Scientist: The target is a PqqD family protein from Nocardioides: MTALARRTSVLHVGDAARVVLLDLDDAAHPPRILTGPAAEIWAAVDGRRSLADVTQEVAEAFGAPVDEVADDVSAFVATLLREGLLQEVA

The starting nanobody, numbered sequentially along its chain, is: QVQLQESGGGLVQAGGSLRLSCAASGGTRLIKNLAWFRQAPGKAREFAAGIDWKGGSTDYEDSVKGRFTISRDNAKNTMYLQMNSLKPEDTAVYYCAAKMKLTINEGYDEDNFSYWGKGTQVTVSS

Modelled complex:
């Protein structure tokens, strides 16, 4: 089971409602902005929660079955991983 | 997963009106915005009108403002585009698109929309 953590090169300013991300390893990229549930996911990632854990939390927050949100959560996390904003940890 | 189905397109004379519909199904609780994009022959697809699904605030591209009205019926999970005073330059394929709440970008840029309908043709003759 793989946990998700923020990459240490990424500065973040904000809270669970709105957060601005700046990747110091890619400073030419404009800052990224997460709002709403996207910001809540960023705030919740702690090096201990897996994709399955995050998916369950999103499902509970929206009052929706896990299978209704799973593809969207997986795609969002995949984007954060691909963009170097999150990393997988063991 | 969100599925989007457009209807209501067709052929109409300049000055006429059409009403497009977009029915959404599946994981609609995660929709942030629905929008209409259009692609005229030989041109890039471009934003026409958008609506914030929960709050109902609307936005329009300048060339359609005052002529097009976007609306929603959340009980039916359906968005509408009322198109009045149609011009030949409104001829295009009109696409319904959904922007999800889980995104890292804001605004109505095409790249922010994850789900798309197949499109419906609108042809305005002079």
């Amino acid at each position: 089971m793989t946990a998700l953590a923020r990459r240490t090169s990424v500065l973040h300013v904000g809270d669970a409602a709105r957060v601005v991300l700046l990747d110091l390893d890619d400073a030419a990229h404009p800052p990224r902005i997460l709002t709403g549930p996207a910001a809540e996911i960023w705030a919740a990632v702690d090096g201990r929660r897996s994709l399955a854990d995050v998916t369950q939390e999103v499902a509970e927050a929206f009052g929706a079955p896990v299978d209704e949100v799973a593809d969207d959560v997986s795609a969002f996390v995949a984007t954060l991983l691909r963009e170097g904003l999150l990393q997988e940890v063991a | 997963q969100v599925q989007l189905q457009e209807s209501g397109g067709g052929l109409v004379q300049a000055g006429g009106s059409l009403r497009l519909s977009c029915a959404a199904s599946g994981g609609t609780r995660l929709i942030k915005n629905l929008a209409w994009f259009r692609q005229a022959p030989g041109k890039a697809r471009e934003f026409a009108a958008g609506i914030d699904w929960k709050g109902g605030s609307t936005d329009y591209e300048d060339s359609v403002k005052g002529r097009f009205t976007i609306s929603r019926d959340n009980a039916k999970n359906t968005m509408y585009l009322q198109m009045n005073s149609l011009k030949p330059e409104d001829t295009a394929v009109y696409y319904c698109a959904a922007k999800m709440k889980l995104t890292i970008n804001e605004g109505y840029d095409e790249d922010n929309f994850s789900y798309w309908g197949k499109g419906t043709q609108v042809t305005v003759s002079s």

Colleague: All structures, and all verdicts on whether a change helps, hurts or preserves binding, are computed rather than measured.

Scientist: What is the predicted binding consequence of Thr28Gln with Leu102Phe in the nanobody?

Colleague: Decline. In the starting design, our reference, Thr28 in CDR1 makes no lasting contact, while Leu102 in CDR3 sits against the target's Pro37, Ile41, Asp72, Val73 and Phe76, a largely hydrophobic patch. The mutant has no reliable pose, and neither replacement can be blamed alone.

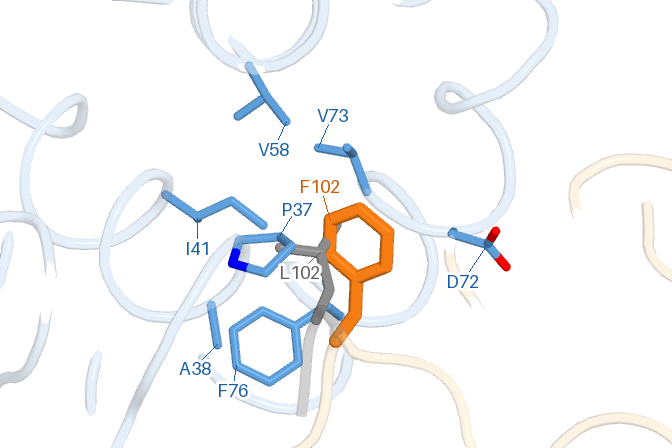
Leu102Phe near the target's Pro37, Ile41 and Phe76, with the old side chain gray, the new one orange and target residues blue. In every panel, a dashed line is a polar contact in that particular model; the text counts only contacts that most of the models share.

Scientist: What does Leu102Phe with Thr103Val do to binding?

Colleague: It weakens predicted binding. Thr103 only grazes the target's Ile33, Leu34, Ala38 and Phe76, and valine swaps its hydroxyl for a methyl. With no dependable pose, the cause is unclear.

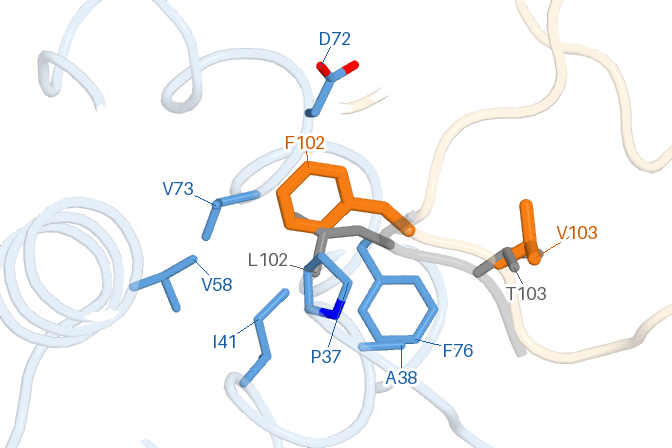
Leu102Phe and Thr103Val with the target's Pro37, Ala38 and Phe76.

Scientist: If built, would the Gly26Val, Leu30Asp mutant beat the reference?

Colleague: Probably not; it is predicted to fall short, with its placement uncertain. Gly26 has no stable contact, but Leu30 in CDR1 rests on the target's Phe62, Val69 and Asp72. Aspartate would put a negative charge beside hydrophobic groups and another carboxylate, a plausible penalty.

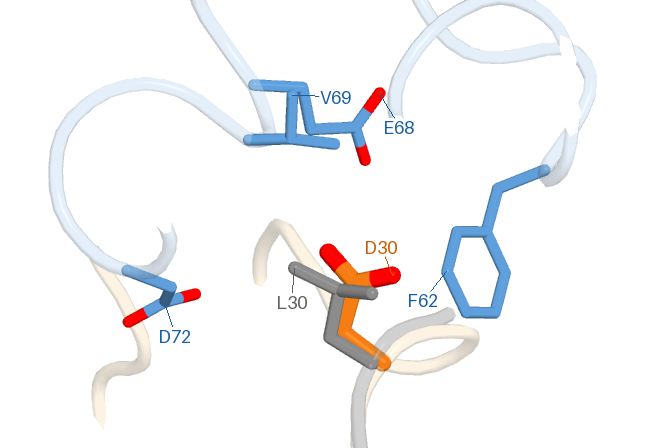
Leu30Asp, overlaid on the reference pose, near the target's Phe62, Val69 and Asp72.

Scientist: Should I expect Thr103Phe to boost binding?

Colleague: No, expect a decline. The binder no longer docks convincingly. Threonine only brushes the target, so perhaps a large ring doesn't fit there or reshapes CDR3.

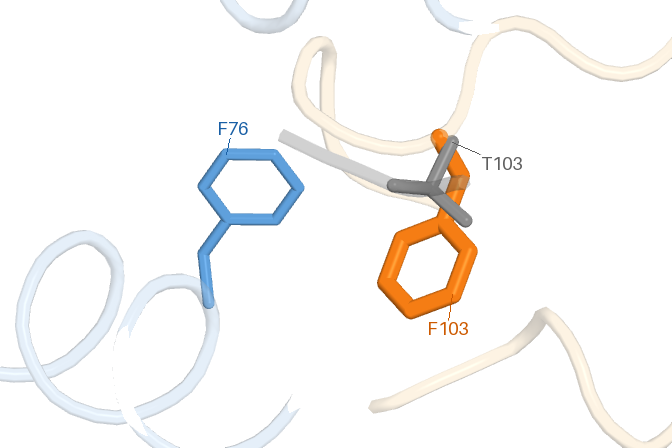
Thr103Phe, overlaid on the reference pose, beside the target's Phe76.

Scientist: Do you think Gly27Met with Ile104Trp pushes affinity up or down?

Colleague: Down, by prediction. Gly27 in CDR1 has no regular partner, while Ile104 in CDR3 lies against the target's Arg32, Leu34 and Leu80. Both replacements add bulk, but without a trustworthy pose I can't say which matters.

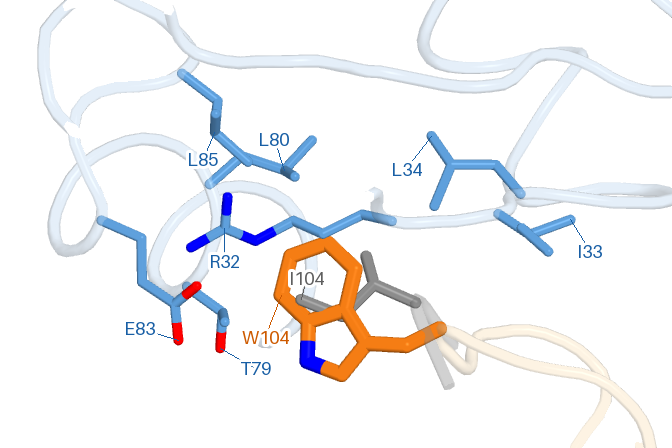
Ile104Trp with the target's Arg32, Leu34 and Leu80.

Scientist: A verdict on the predicted effect of Leu30Tyr with Tyr115His?

Colleague: Decline. Tyr115 in CDR3 hydrogen-bonds to the target's Asp72, which the shorter histidine might not reach, and tyrosine may crowd Leu30's spot. No clear pose emerges to check either idea.

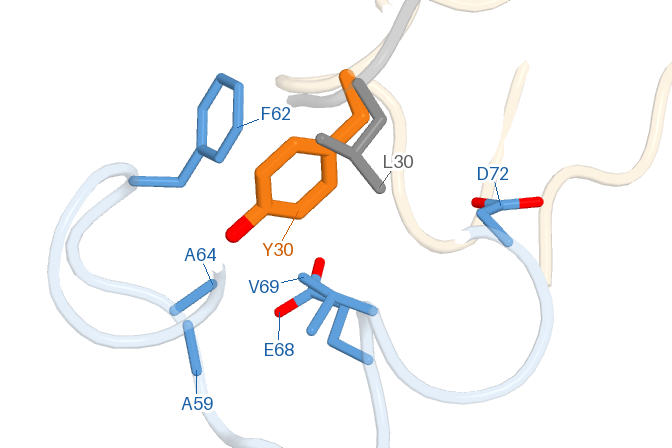
Leu30Tyr, overlaid on the reference pose, near the target's Phe62, Val69 and Asp72.

Scientist: What does Ile104Thr do on its own?

Colleague: It weakens modelled binding and leaves the pose uncertain. Threonine is smaller and more polar, so it probably covers the target's Leu34 and Leu80 less well.

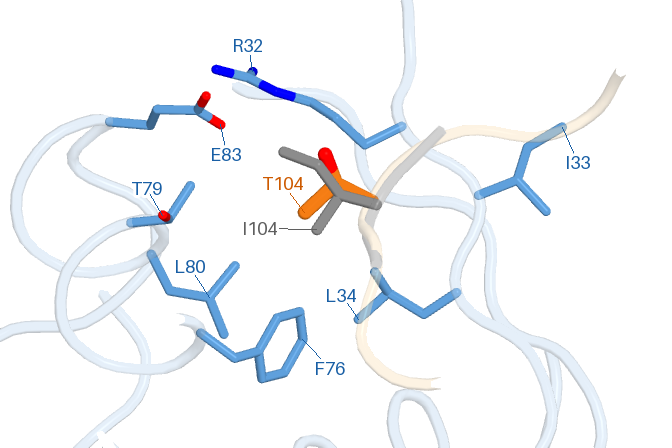
Ile104Thr with the target's Arg32, Leu34 and Leu80.

Scientist: Would a mutant with Arg29Tyr and Tyr115Phe outbind the reference?

Colleague: Probably not; it is computed to do worse, with no settled pose. Arg29 in CDR1 forms a salt bridge with the target's Glu68, hydrogen-bonds to the Gly63 backbone and touches Ala64. The pair removes that charge and the hydroxyl that binds the target's Asp72; either loss could matter.

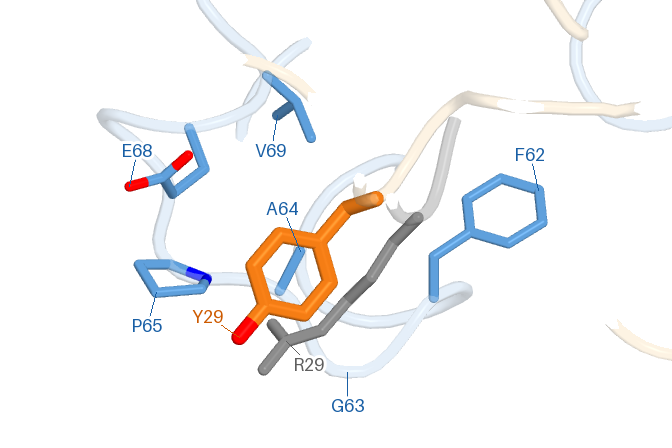
Arg29Tyr near the target's Gly63, Ala64 and Glu68.

Scientist: Should I expect a boost from Thr103Asn with Ile104Thr?

Colleague: No, expect a drop, again without a reliable pose. Ile104Thr is already unfavorable alone, and asparagine at the lightly touching neighboring position doesn't rescue it.

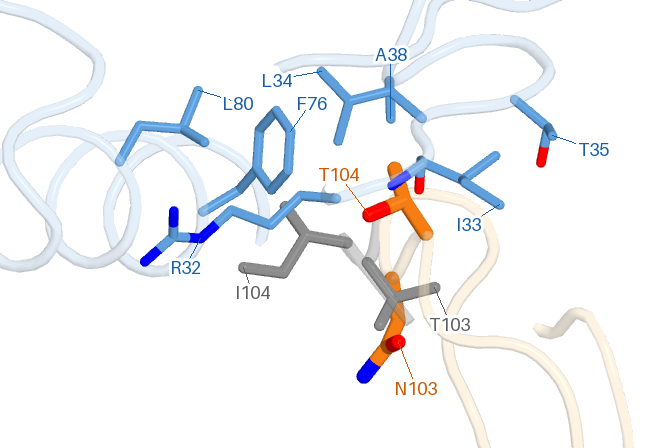
Thr103Asn and Ile104Thr, overlaid on the reference pose, near the target's Leu34, Phe76 and Leu80.

Scientist: What's your view of Gly27Leu with Arg29Lys: affinity up or down?

Colleague: Up, in the prediction, so this becomes the reference. Leu27 packs against the target's Val69, which Leu30 releases. Lys29 leans on the target's Phe62, giving up arginine's salt bridge and other contacts. The binder's Gln1 gains a backbone-to-backbone hydrogen bond with the target's Glu68, and Tyr115 adds packing against Asp72. The new hydrophobic contacts may outweigh the lost salt bridge, though the two replacements can't be separated.

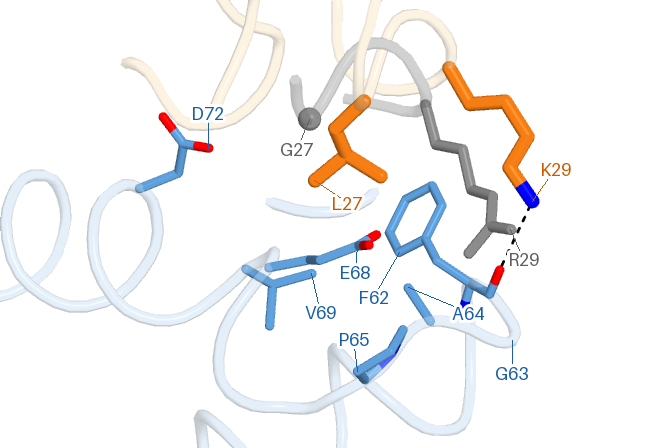
Gly27Leu and Arg29Lys with the target's Phe62, Glu68 and Val69.

Scientist: Sum up the predicted effect of Leu30Phe with Leu102Val.

Colleague: Decline, and a large one. Leu30 now rests on the target's Pro37 and Phe62, and Leu102 fills the patch around Ile41 and Phe76. Valine may underfill that patch, or phenylalanine may crowd position 30; the pose is too uncertain to tell.

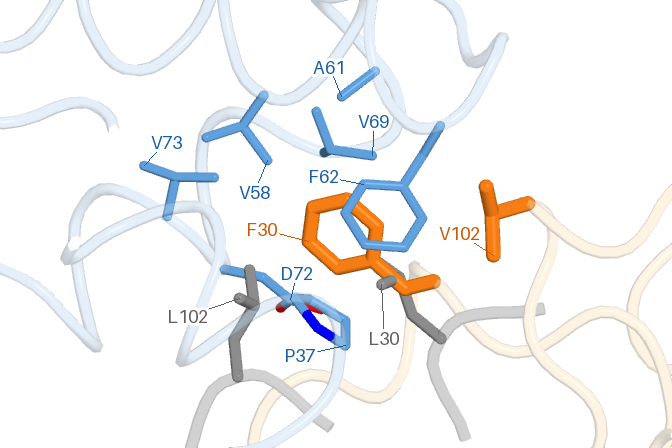
Leu30Phe and Leu102Val with the target's Pro37, Phe62 and Val73.

Scientist: What do Lys29Arg and Leu30Lys do to binding?

Colleague: They weaken it greatly in the model, leaving no credible pose. Arginine merely restores the starting residue, so I suspect Lys30, which brings charge to the target's nonpolar Pro37 and Phe62.

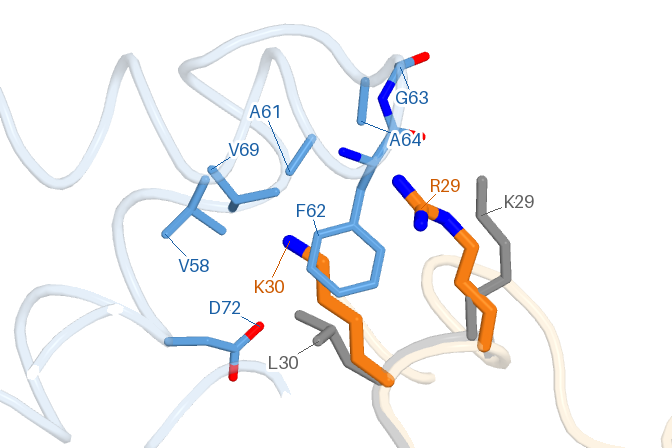
Lys29Arg and Leu30Lys, overlaid on the reference pose, near the target's Phe62 and Gly63.

Scientist: Would Leu30Lys paired with Glu106Tyr beat the reference?

Colleague: Probably not; it is predicted to fall far short, with no firm placement. Glu106 in CDR3 only skims the target's Ile33. The shared replacement adds to my suspicion of Lys30, without isolating it.

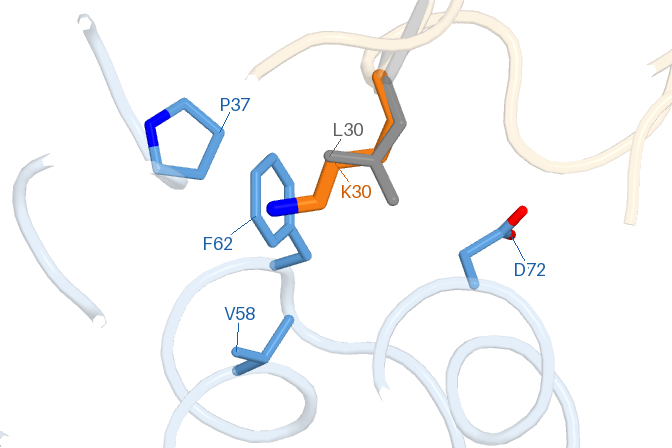
Leu30Lys, overlaid on the reference pose, near the target's Pro37 and Phe62.

Scientist: Should I expect Lys101Leu with Leu102Phe to boost binding?

Colleague: Yes, a large boost is predicted, and this is the new reference. Leu101 in CDR3 keeps lysine's contact with the target's Pro37, without the charge. Phe102 holds most of leucine's partners, dropping the target's Ala38 and reaching Val58. Leu27 adds the target's Glu68, while Lys29 stops packing against Phe62. Fuller hydrophobic coverage may explain the gain. Leu102Phe also appears in two weaker mutants, so its value may depend on the residues accompanying it.

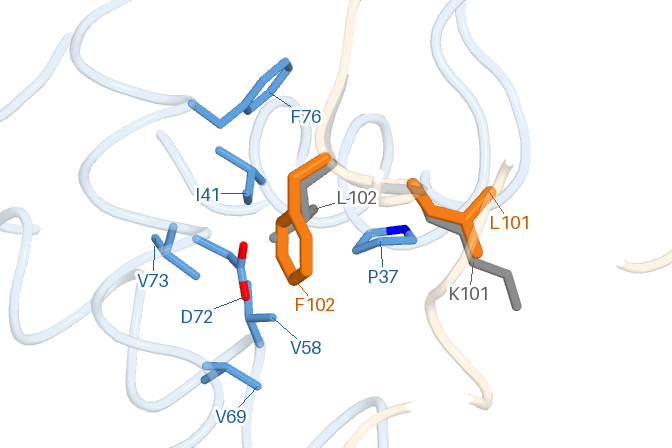
Lys101Leu and Leu102Phe with the target's Pro37, Ile41, Val58 and Phe76.

Scientist: Do Leu101Ile and Tyr115Asn move affinity up or down?

Colleague: Far down, by computation, and the pose becomes unreliable. Isoleucine branches closer to the backbone and may meet the target's Pro37 differently. Asparagine is probably too short to reproduce Tyr115's hydrogen bond and packing with the target's Asp72.

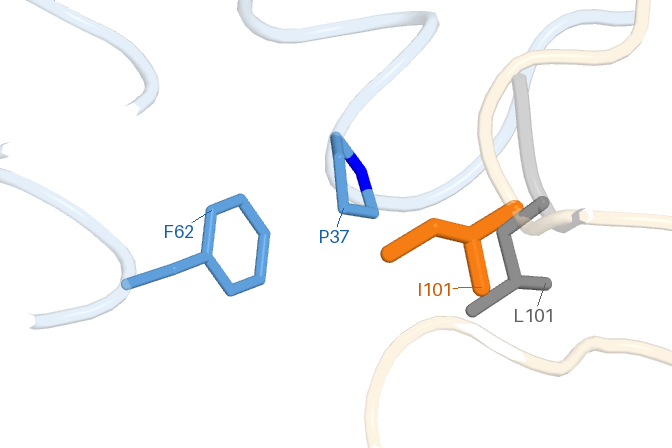
Leu101Ile near the target's Pro37 and Phe62.

Scientist: And a verdict on the prediction on Leu27Lys with Leu101Ile?

Colleague: Decline, a steep one, with no convincing pose. Leu27 lies against the target's Glu68 and Val69; lysine might pair with the glutamate but suits the valine poorly. Ile101, common to this mutant and the previous one, is also suspect.

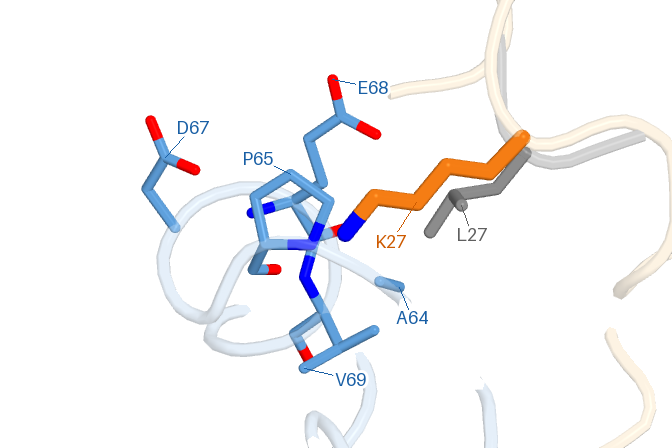
Leu27Lys, overlaid on the reference pose, near the target's Glu68 and Val69.

Scientist: What does Leu27Phe with Ile104Ala do?

Colleague: It sharply weakens predicted binding. Phe27 keeps the target's Glu68 but trades Val69 for Ala64. Ile104 in the reference packs against the target's Leu34, Phe76 and Thr79, whereas alanine hardly reaches that surface. Phe102 also loses the target's Phe76 and picks up Val69, and Gln1 gains another backbone hydrogen bond to Glu68. Uncovering Phe76 looks costly, though either replacement could contribute.

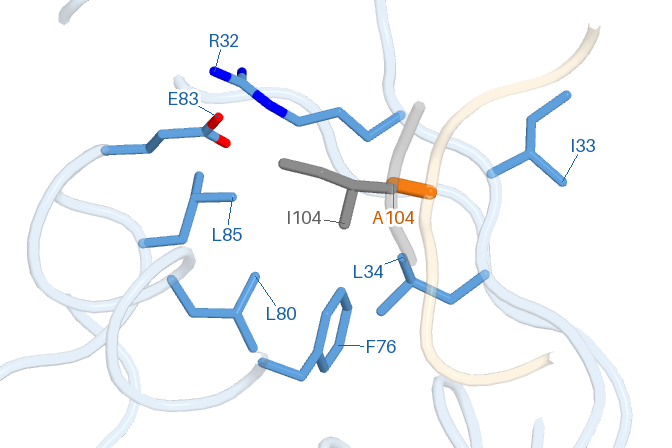
Ile104Ala with the target's Arg32, Leu34 and Phe76.

Scientist: Would the Lys29Met, Phe102Lys mutant bind better than the reference?

Colleague: Probably not; it is modelled as far weaker and finds no dependable pose. Methionine can't make Lys29's hydrogen bond to the target's Phe62 backbone. Lysine at 102 would put charge into the hydrophobic patch, likely the greater cost.

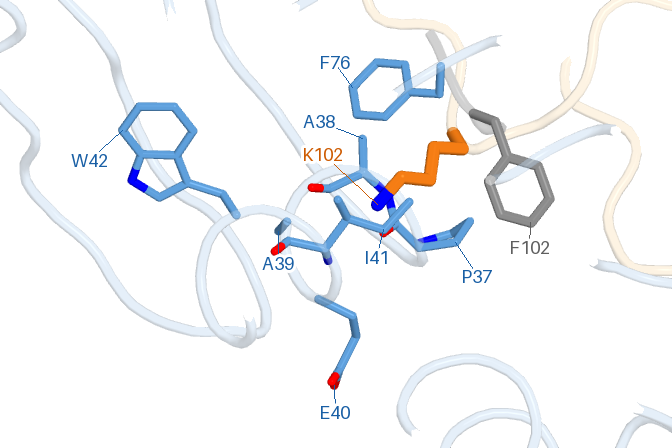
Phe102Lys, overlaid on the reference pose, near the target's Pro37, Ile41 and Phe76.

Scientist: Should I expect a boost from Ile104Tyr?

Colleague: Yes, a boost is predicted, and it becomes the reference. Tyrosine keeps the target's Leu34 and Phe76, lets go of Thr79, and both packs against and hydrogen-bonds to Arg32. Leu27 loses its contact with the target's Glu68. A ring with a polar tip seems to suit this site, where hydrophobic residues adjoin an arginine.

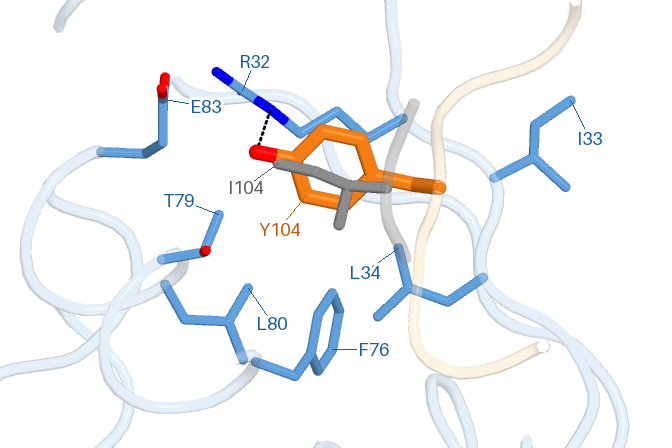
Ile104Tyr with the target's Arg32, Leu34 and Phe76.

Scientist: Which design is best overall?

Colleague: That one, carrying Gly27Leu, Arg29Lys, Lys101Leu, Leu102Phe and Ile104Tyr. It has a confidently modelled interface and is predicted to bind far better than the start: QVQLQESGGGLVQAGGSLRLSCAASGLTKLIKNLAWFRQAPGKAREFAAGIDWKGGSTDYEDSVKGRFTISRDNAKNTMYLQMNSLKPEDTAVYYCAAKMLFTYNEGYDEDNFSYWGKGTQVTVSS

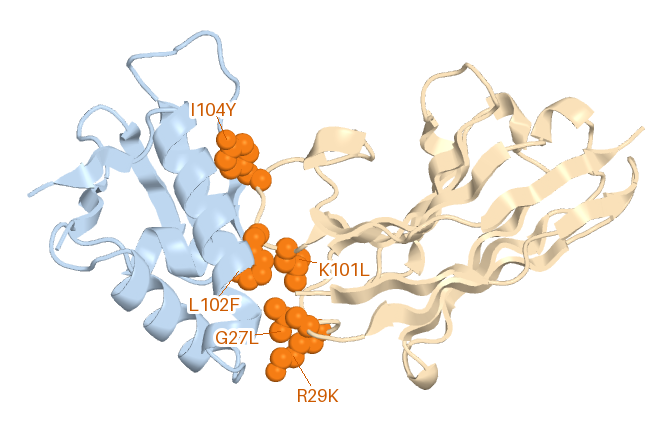
The final complex, with the target pale blue, the binder pale orange and side chains that differ from the start as orange spheres.

Scientist: So what does this target want from a binder?

Colleague: The predictions favor hydrophobic coverage edged with hydrogen bonds. In CDR3, that means Phe102 on the target's Pro37, Ile41, Val73 and Phe76, together with Leu101 on Pro37. Tyr104 spans the target's Arg32, Leu34 and Phe76, and Tyr115 bonds to Asp72. In CDR1, they favor Leu27 on the target's Val69, Leu30 on Pro37 and Phe62, and Lys29 bonding to the backbone of Phe62 and Gly63. The framework's Gln1 adds hydrogen bonds to the target's Glu68 and Asp71.

They disfavor threonine at binder position 104 and phenylalanine at 103, each tested alone. On weaker evidence from paired replacements, they also disfavor charged or aromatic residues at 30, valine or lysine at 102, isoleucine at 101, alanine at 104 and losing Tyr115.